Interviewer: What surface of the target does the binder cover?

Designer: The target is a DUF503 domain-containing protein from an Omnitrophica bacterium. The binder, a nanobody, covers a patch of helices and loops where aromatic side chains lie beside positively charged ones. All structures and changes in binding here are computed, not measured.

Interviewer: The target sequence is: MFIGYLKVDIYIPYCHSLKEKRQIIARIKERLRNKFNVSVAEKPSDKWQRSELSFVCVNYTKSCLDEIMLKIEEYIRFHNDLHILDTQKEIL

The starting nanobody is: QVQLQESGGGLVQPGGSLRLSCAASGTITSDDDMGWYRQAPGKERELVASIFGDGDTQYAESVEGRFTISRDNVKNTLYLQMNSLKPEDTAMYYCRDFMAISWGQGTQVTVSS

Backbone model:
Amino acid sequence: MFIGYLKVDIYIPYCHSLKEKRQIIARIKERLRNKFNVSVAEKPSDKWQRSELSFVCVNYTKSCLDEIMLKIEEYIRFHNDLHILDTQKEIL
Amino acid sequence: QVQLQESGGGLVQPGGSLRLSCAASGTITSDDDMGWYRQAPGKERELVASIFGDGDTQYAESVEGRFTISRDNVKNTLYLQMNSLKPEDTAMYYCRDFMAISWGQGTQVTVSS
């Protein structure tokens, strides 16, 4: 059994407040949970144009974890109102 | 496997309008996340508009305010209304269901004086 960990650093250029960021991130997290069997959390931060999301998923094959993590990244990129600045992937 | 077929492209003058259509050969649902992409010669394909299953829409900065993505769930069809067209919008346009594996043939949009 393997554990996939994905961390994504996001820039939100048109976000103007922490309240607006919470709404944007909550919607993205809900979409991700509906689309993928994954646990997702945001790092607490006062920076409203930045978000750090961490994802954890489990699978019995490493190749399935690689595919899931790639699809999560692609799905985040499917959102025009944000940009990925950096990603970190690990299989444990 | 669902195949998507784009239509509605053509030659248009700057400032003109076009409406692109994307018909699905299989069943798609109103819950699907879908988008329009474009590819200019020698460039990579880029996402210009997306519509989510919850009804939200998003646009690339370069087309914001000029393009409108919409979906007709009765006709099983995705649309892209393109207004105030510029020469920079010249490209092959493709629709995609996010979960789809393959791309369609696309529809050419040419904006030229």

Numbering runs sequentially along each chain, without an antibody scheme. How do the two meet?

Designer: The target's helical Phe78 is surrounded by the binder's Asp33, Tyr37, Leu47, Ser50, Phe52 and Phe98. Binder aspartates pair with the target's Arg27, Arg31 and Lys35, while hydrogen bonds reach its loop residues Tyr14, Asn80 and Asp81.

Interviewer: What does Asp33Trp do in CDR1?

Designer: The variant scores far below the starting design. Aspartate forms a salt bridge with the target's Lys35, hydrogen-bonds to Tyr75 and rests against Tyr75 and Phe78. Tryptophan yields no reliable model of the complex, perhaps because it removes the charge and adds considerable bulk.

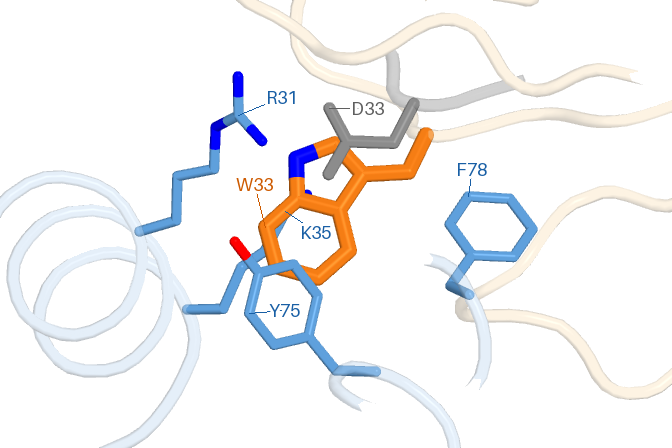
Asp33Trp, with the old side chain gray, the new one orange, and the target's Arg31, Lys35, Tyr75 and Phe78 blue. Dashes in these pictures mark polar contacts in a single prediction; the discussion ignores those that don't recur across predictions.

Interviewer: And Ser50Phe, in CDR2?

Designer: The modelled interface deteriorates sharply. Serine touches the target's Phe78 and hydrogen-bonds to Asn80, whereas phenylalanine keeps only the Phe78 contact. Some contacts form elsewhere, but the binder's Phe52 leaves Phe78 and its Leu47 leaves Asn80, suggesting that the ring crowds its neighbours.

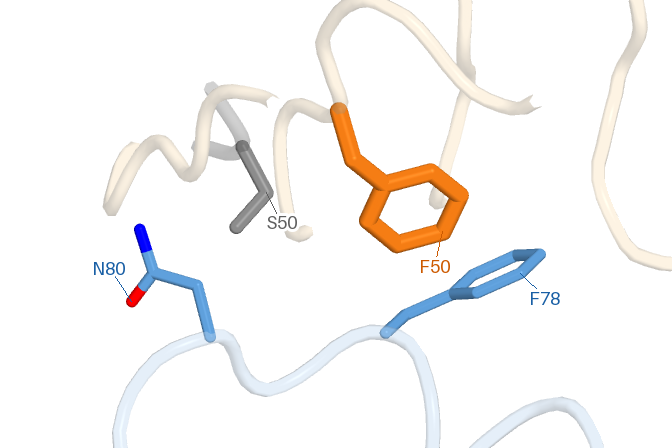
Ser50Phe beside the target's Phe78 and Asn80.

Interviewer: What about Ser50Thr?

Designer: It is predicted to be harmless, with no clear gain, so serine stays. Threonine preserves both contacts and adds a hydrogen bond to the backbone of the target's Phe78. A small side chain with a hydroxyl seems to suit this spot.

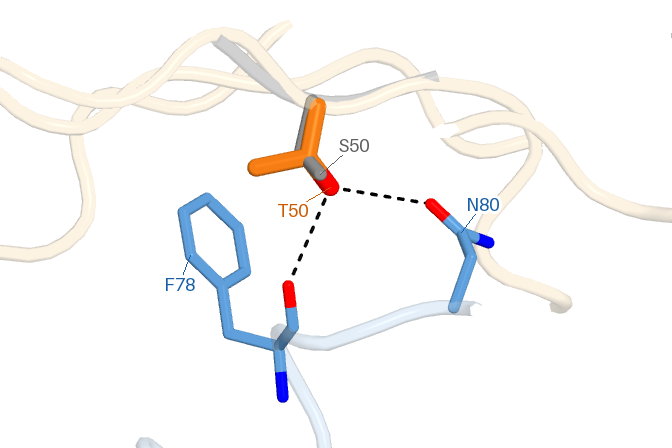
Ser50Thr beside the target's Phe78 and Asn80.

Interviewer: How does Phe98Val fare in CDR3?

Designer: It is predicted to bind better and becomes the best design so far. Phenylalanine lies against the target's Glu74, Tyr75 and Phe78. Valine keeps the two aromatic partners, and its backbone hydrogen-bonds to Lys71. The binder's Met99 now reaches Phe36, while the backbones of its Asp31 and Ala100 bond to Lys35 and Lys71, respectively. The smaller side chain may let the loops settle closer.

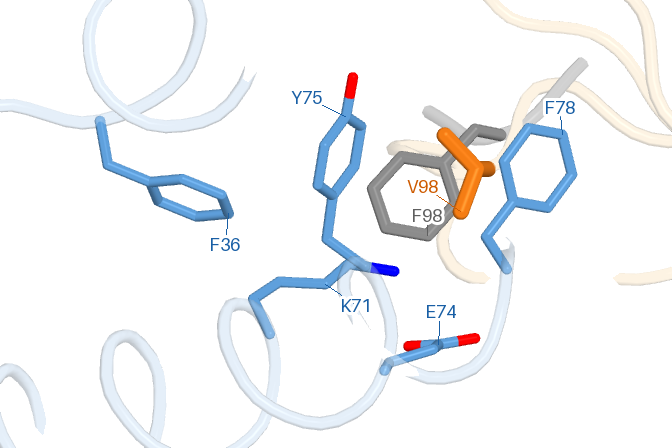
Phe98Val with the target's Phe36, Lys71, Glu74, Tyr75 and Phe78.

Interviewer: With Val98 in place, what does Asp56Gly do in CDR2?

Designer: It scores far below the best design so far. Aspartate lies against the target's Arg27 and forms a salt bridge with Arg31; glycine makes no lasting contact. The binder's Asp33 switches to Arg31, giving up Lys35 and its hydrogen bond to Tyr75. Removing one charge appears to disturb the wider polar network.

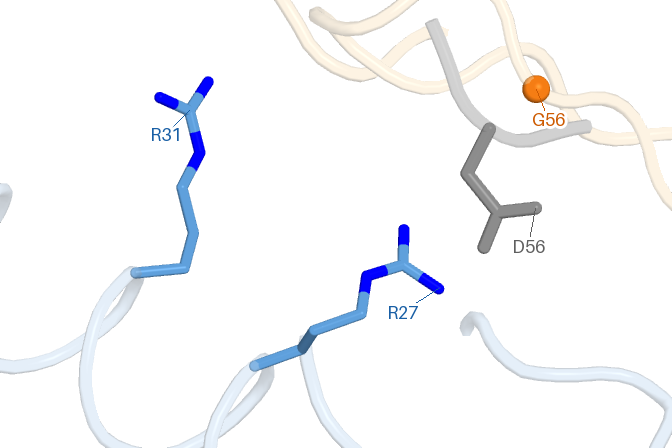
Asp56Gly near the target's Arg27 and Arg31.

Interviewer: And Asp56Glu?

Designer: Predicted binding is about unchanged, and aspartate stays. Glutamate keeps the negative charge and bridges to both Arg27 and Arg31 on the target. It also approaches the target's Asp81, where repulsion may offset the extra pairing.

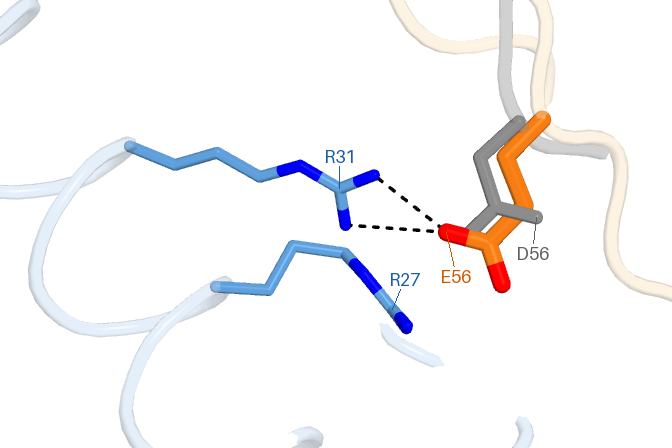
Asp56Glu near the target's Arg27 and Arg31.

Interviewer: What about Asp56Trp?

Designer: That mutation is predicted to be very harmful. Tryptophan rests on the target's Arg27 but cannot form the salt bridge to Arg31. The binder's Asp31 and Asp33 turn to that arginine and let go of Lys35. Bulk seems a poor substitute for charge here.

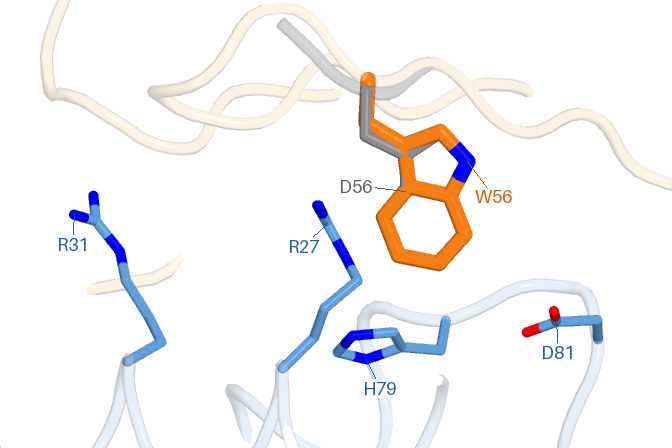
Asp56Trp with the target's Arg27, Arg31, His79 and Asp81.

Interviewer: How does Gln58Asn, also in CDR2, compare?

Designer: It scores about level with the best design so far and is not kept. The shorter amide still lies against the target's Asn80 and bonds to its backbone, but loses glutamine's hydrogen bond to Asp81. That bond looks dispensable, although a new one from the binder's Ser50 to the Phe78 backbone may compensate.

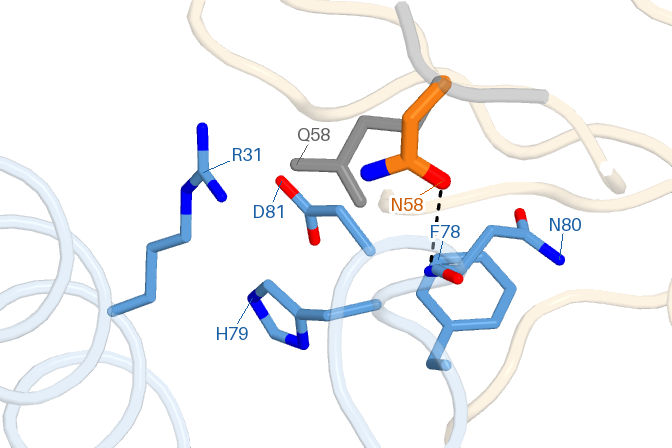
Gln58Asn with the target's Arg31, Phe78, His79, Asn80 and Asp81.

Interviewer: What happens with Asp56Pro?

Designer: The variant is predicted to bind much worse. Proline holds neither of the target's arginines, and the binder's Asp33 trades Lys35 for Arg27. Proline also restricts the backbone, but lost charge is the likelier cause, since glycine and tryptophan share that loss and glutamate does not.

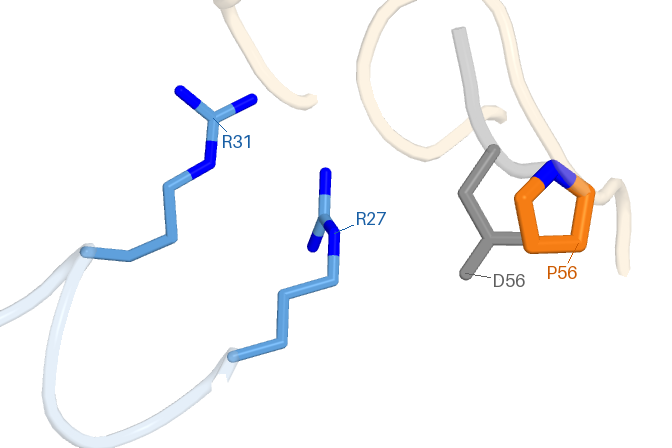
Asp56Pro near the target's Arg27 and Arg31.

Interviewer: And Phe52Leu, in CDR2?

Designer: It scores far below the best design so far. Phenylalanine sits against the target's Arg31, Phe78 and His79, all of which offer flat groups that suit an aromatic ring. With leucine, the binder's placement becomes uncertain, so being hydrophobic is apparently not enough.

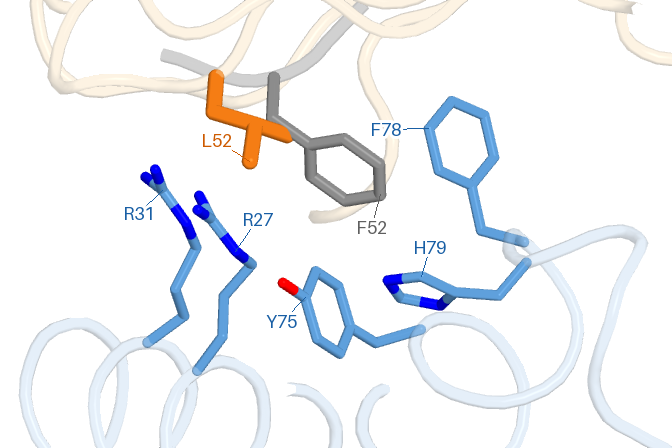
Phe52Leu with the target's Arg27, Arg31, Tyr75, Phe78 and His79.

Interviewer: What does Ile101Asp do in CDR3?

Designer: The modelled interface improves, making this the best design so far. Neither isoleucine nor aspartate steadily touches the target, so direct contacts don't explain it. The binder's Met99 gains contact with Tyr75, and its Arg96 is no longer close to the target's like-charged Lys71, though the backbone bonds from Val98 and Ala100 to that lysine disappear. The loop may be rearranging in a way that eases repulsion.

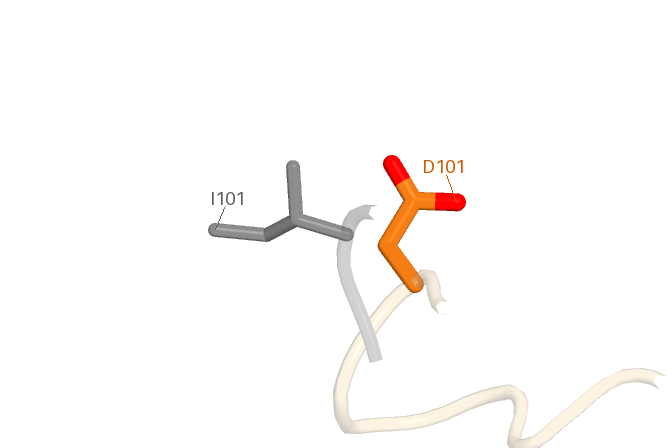
Ile101Asp, with no target residue close enough to be drawn.

Interviewer: On the design carrying Phe98Val/Ile101Asp, how does Met99Leu fare?

Designer: It is predicted to be neutral, and methionine stays. Both side chains lie against the target's Lys35, Phe36 and Tyr75. Either seems able to cover this largely nonpolar patch from CDR3.

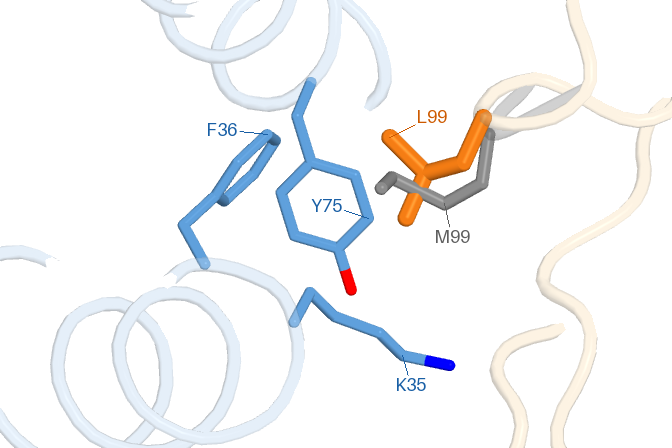
Met99Leu against the target's Lys35, Phe36 and Tyr75.

Interviewer: What about Asp56Glu on this background?

Designer: It scores about the same as the best design so far and is not adopted. Glutamate again adds a salt bridge to the target's Arg27 alongside the one to Arg31, while nearing the negative Asp81. Charge seems to matter more than length.

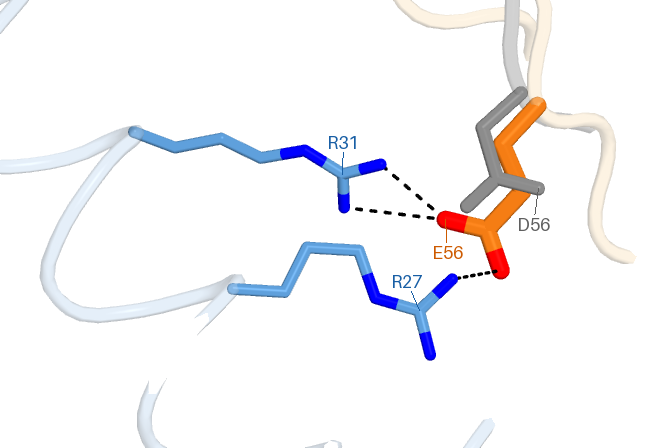
Asp56Glu beside the target's Arg27 and Arg31.

Interviewer: And Gly53Ser, in CDR2?

Designer: The modelled interface holds steady, so glycine remains. Glycine has no persistent contact and serine only grazes the target's Lys35, probably too lightly to matter.

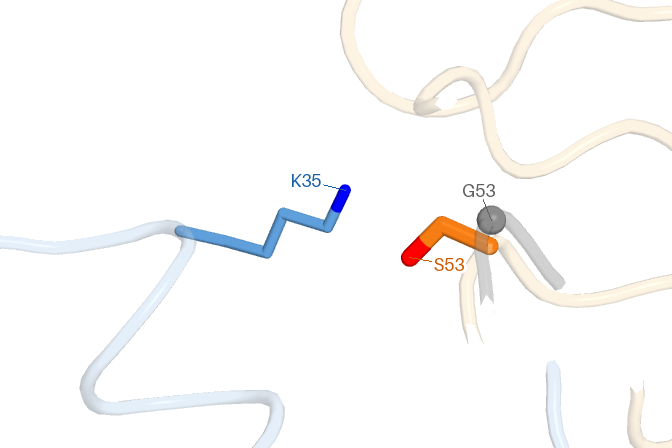
Gly53Ser near the target's Lys35.

Interviewer: How does Phe52Ile do?

Designer: It is predicted to bind far worse. Phenylalanine's contacts with the target's Arg31, Phe78 and His79 give way to a complex that cannot be modelled with confidence. A branched side chain probably cannot reproduce the ring's broad face.

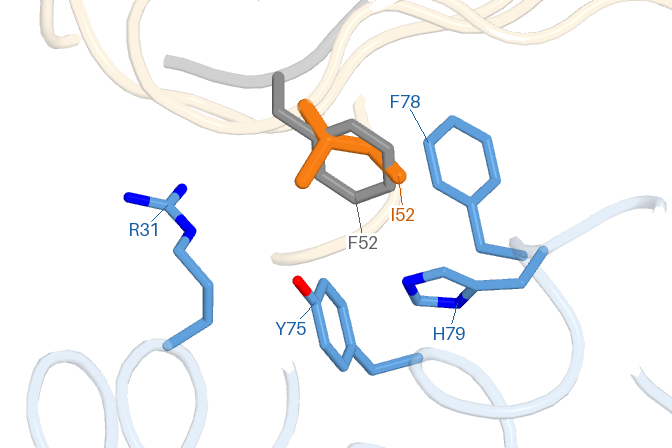
Phe52Ile with the target's Arg31, Tyr75, Phe78 and His79.

Interviewer: And Phe52Leu, now with Asp101 present?

Designer: The modelled interface deteriorates severely here too. Without the ring against the target's Arg31, Phe78 and His79, no dependable arrangement emerges. The CDR3 mutation does not appear to relax that need.

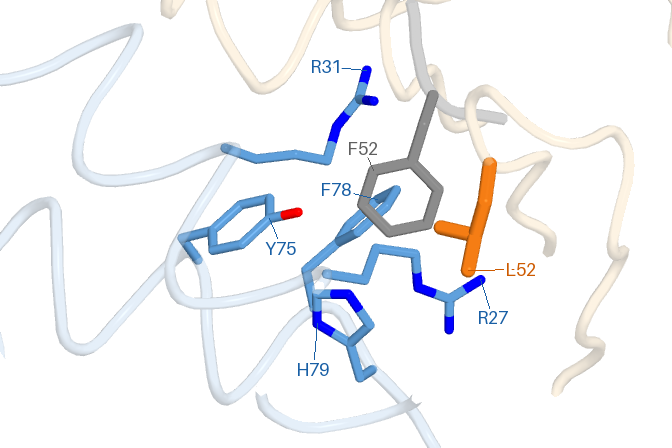
Phe52Leu among the target's Arg27, Arg31, Tyr75, Phe78 and His79.

Interviewer: What does Tyr59Ser do in CDR2?

Designer: It makes little difference to predicted binding and is not kept. Tyrosine and serine both just brush the target's Asn80, so this ring seems to contribute little.

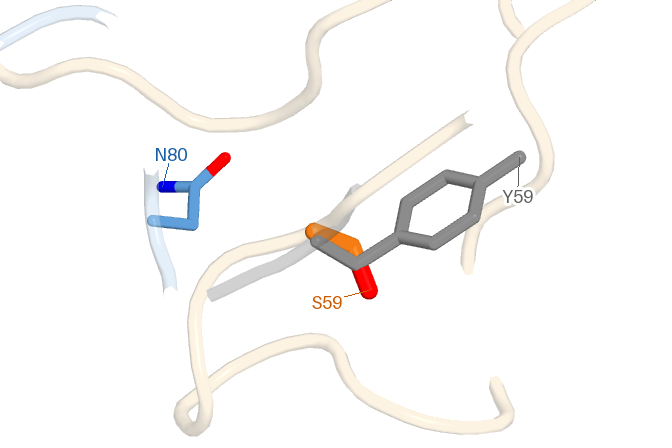
Tyr59Ser near the target's Asn80.

Interviewer: Which design comes out best overall?

Designer: The one carrying Phe98Val/Ile101Asp. It scores above the start, and its interface is confidently predicted, including a salt bridge from the binder's Arg96 to the target's Glu74.

Its sequence is: QVQLQESGGGLVQPGGSLRLSCAASGTITSDDDMGWYRQAPGKERELVASIFGDGDTQYAESVEGRFTISRDNVKNTLYLQMNSLKPEDTAMYYCRDVMADSWGQGTQVTVSS

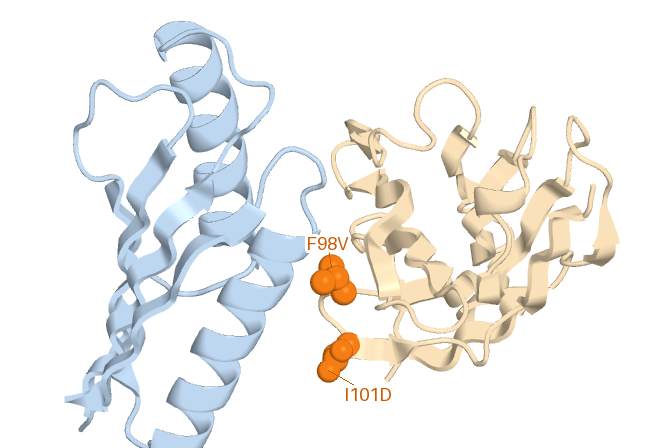
The whole final complex, with the target pale blue, the binder pale orange and the side chains that differ from the start as orange spheres.

Interviewer: So what does this target want from a binder?

Designer: The predictions favor close packing around the target's Phe78, with acids facing its arginines and Lys35. On the binder, that means an aromatic ring at 52, serine or threonine at 50, aspartate at 33 and either acid at 56. Tyr37, Leu47 and Asp54 also make contacts, but no variant probes them.

In CDR3, the models prefer valine to phenylalanine at 98, accept methionine or leucine at 99, and favor aspartate at 101, apparently indirectly. Position 58 takes either amide against the target's Asn80, and 53 and 59 tolerate serine. The changes they disfavor are large rings at 33 or 50, aliphatic replacements for Phe52, and loss of the negative charge at 56.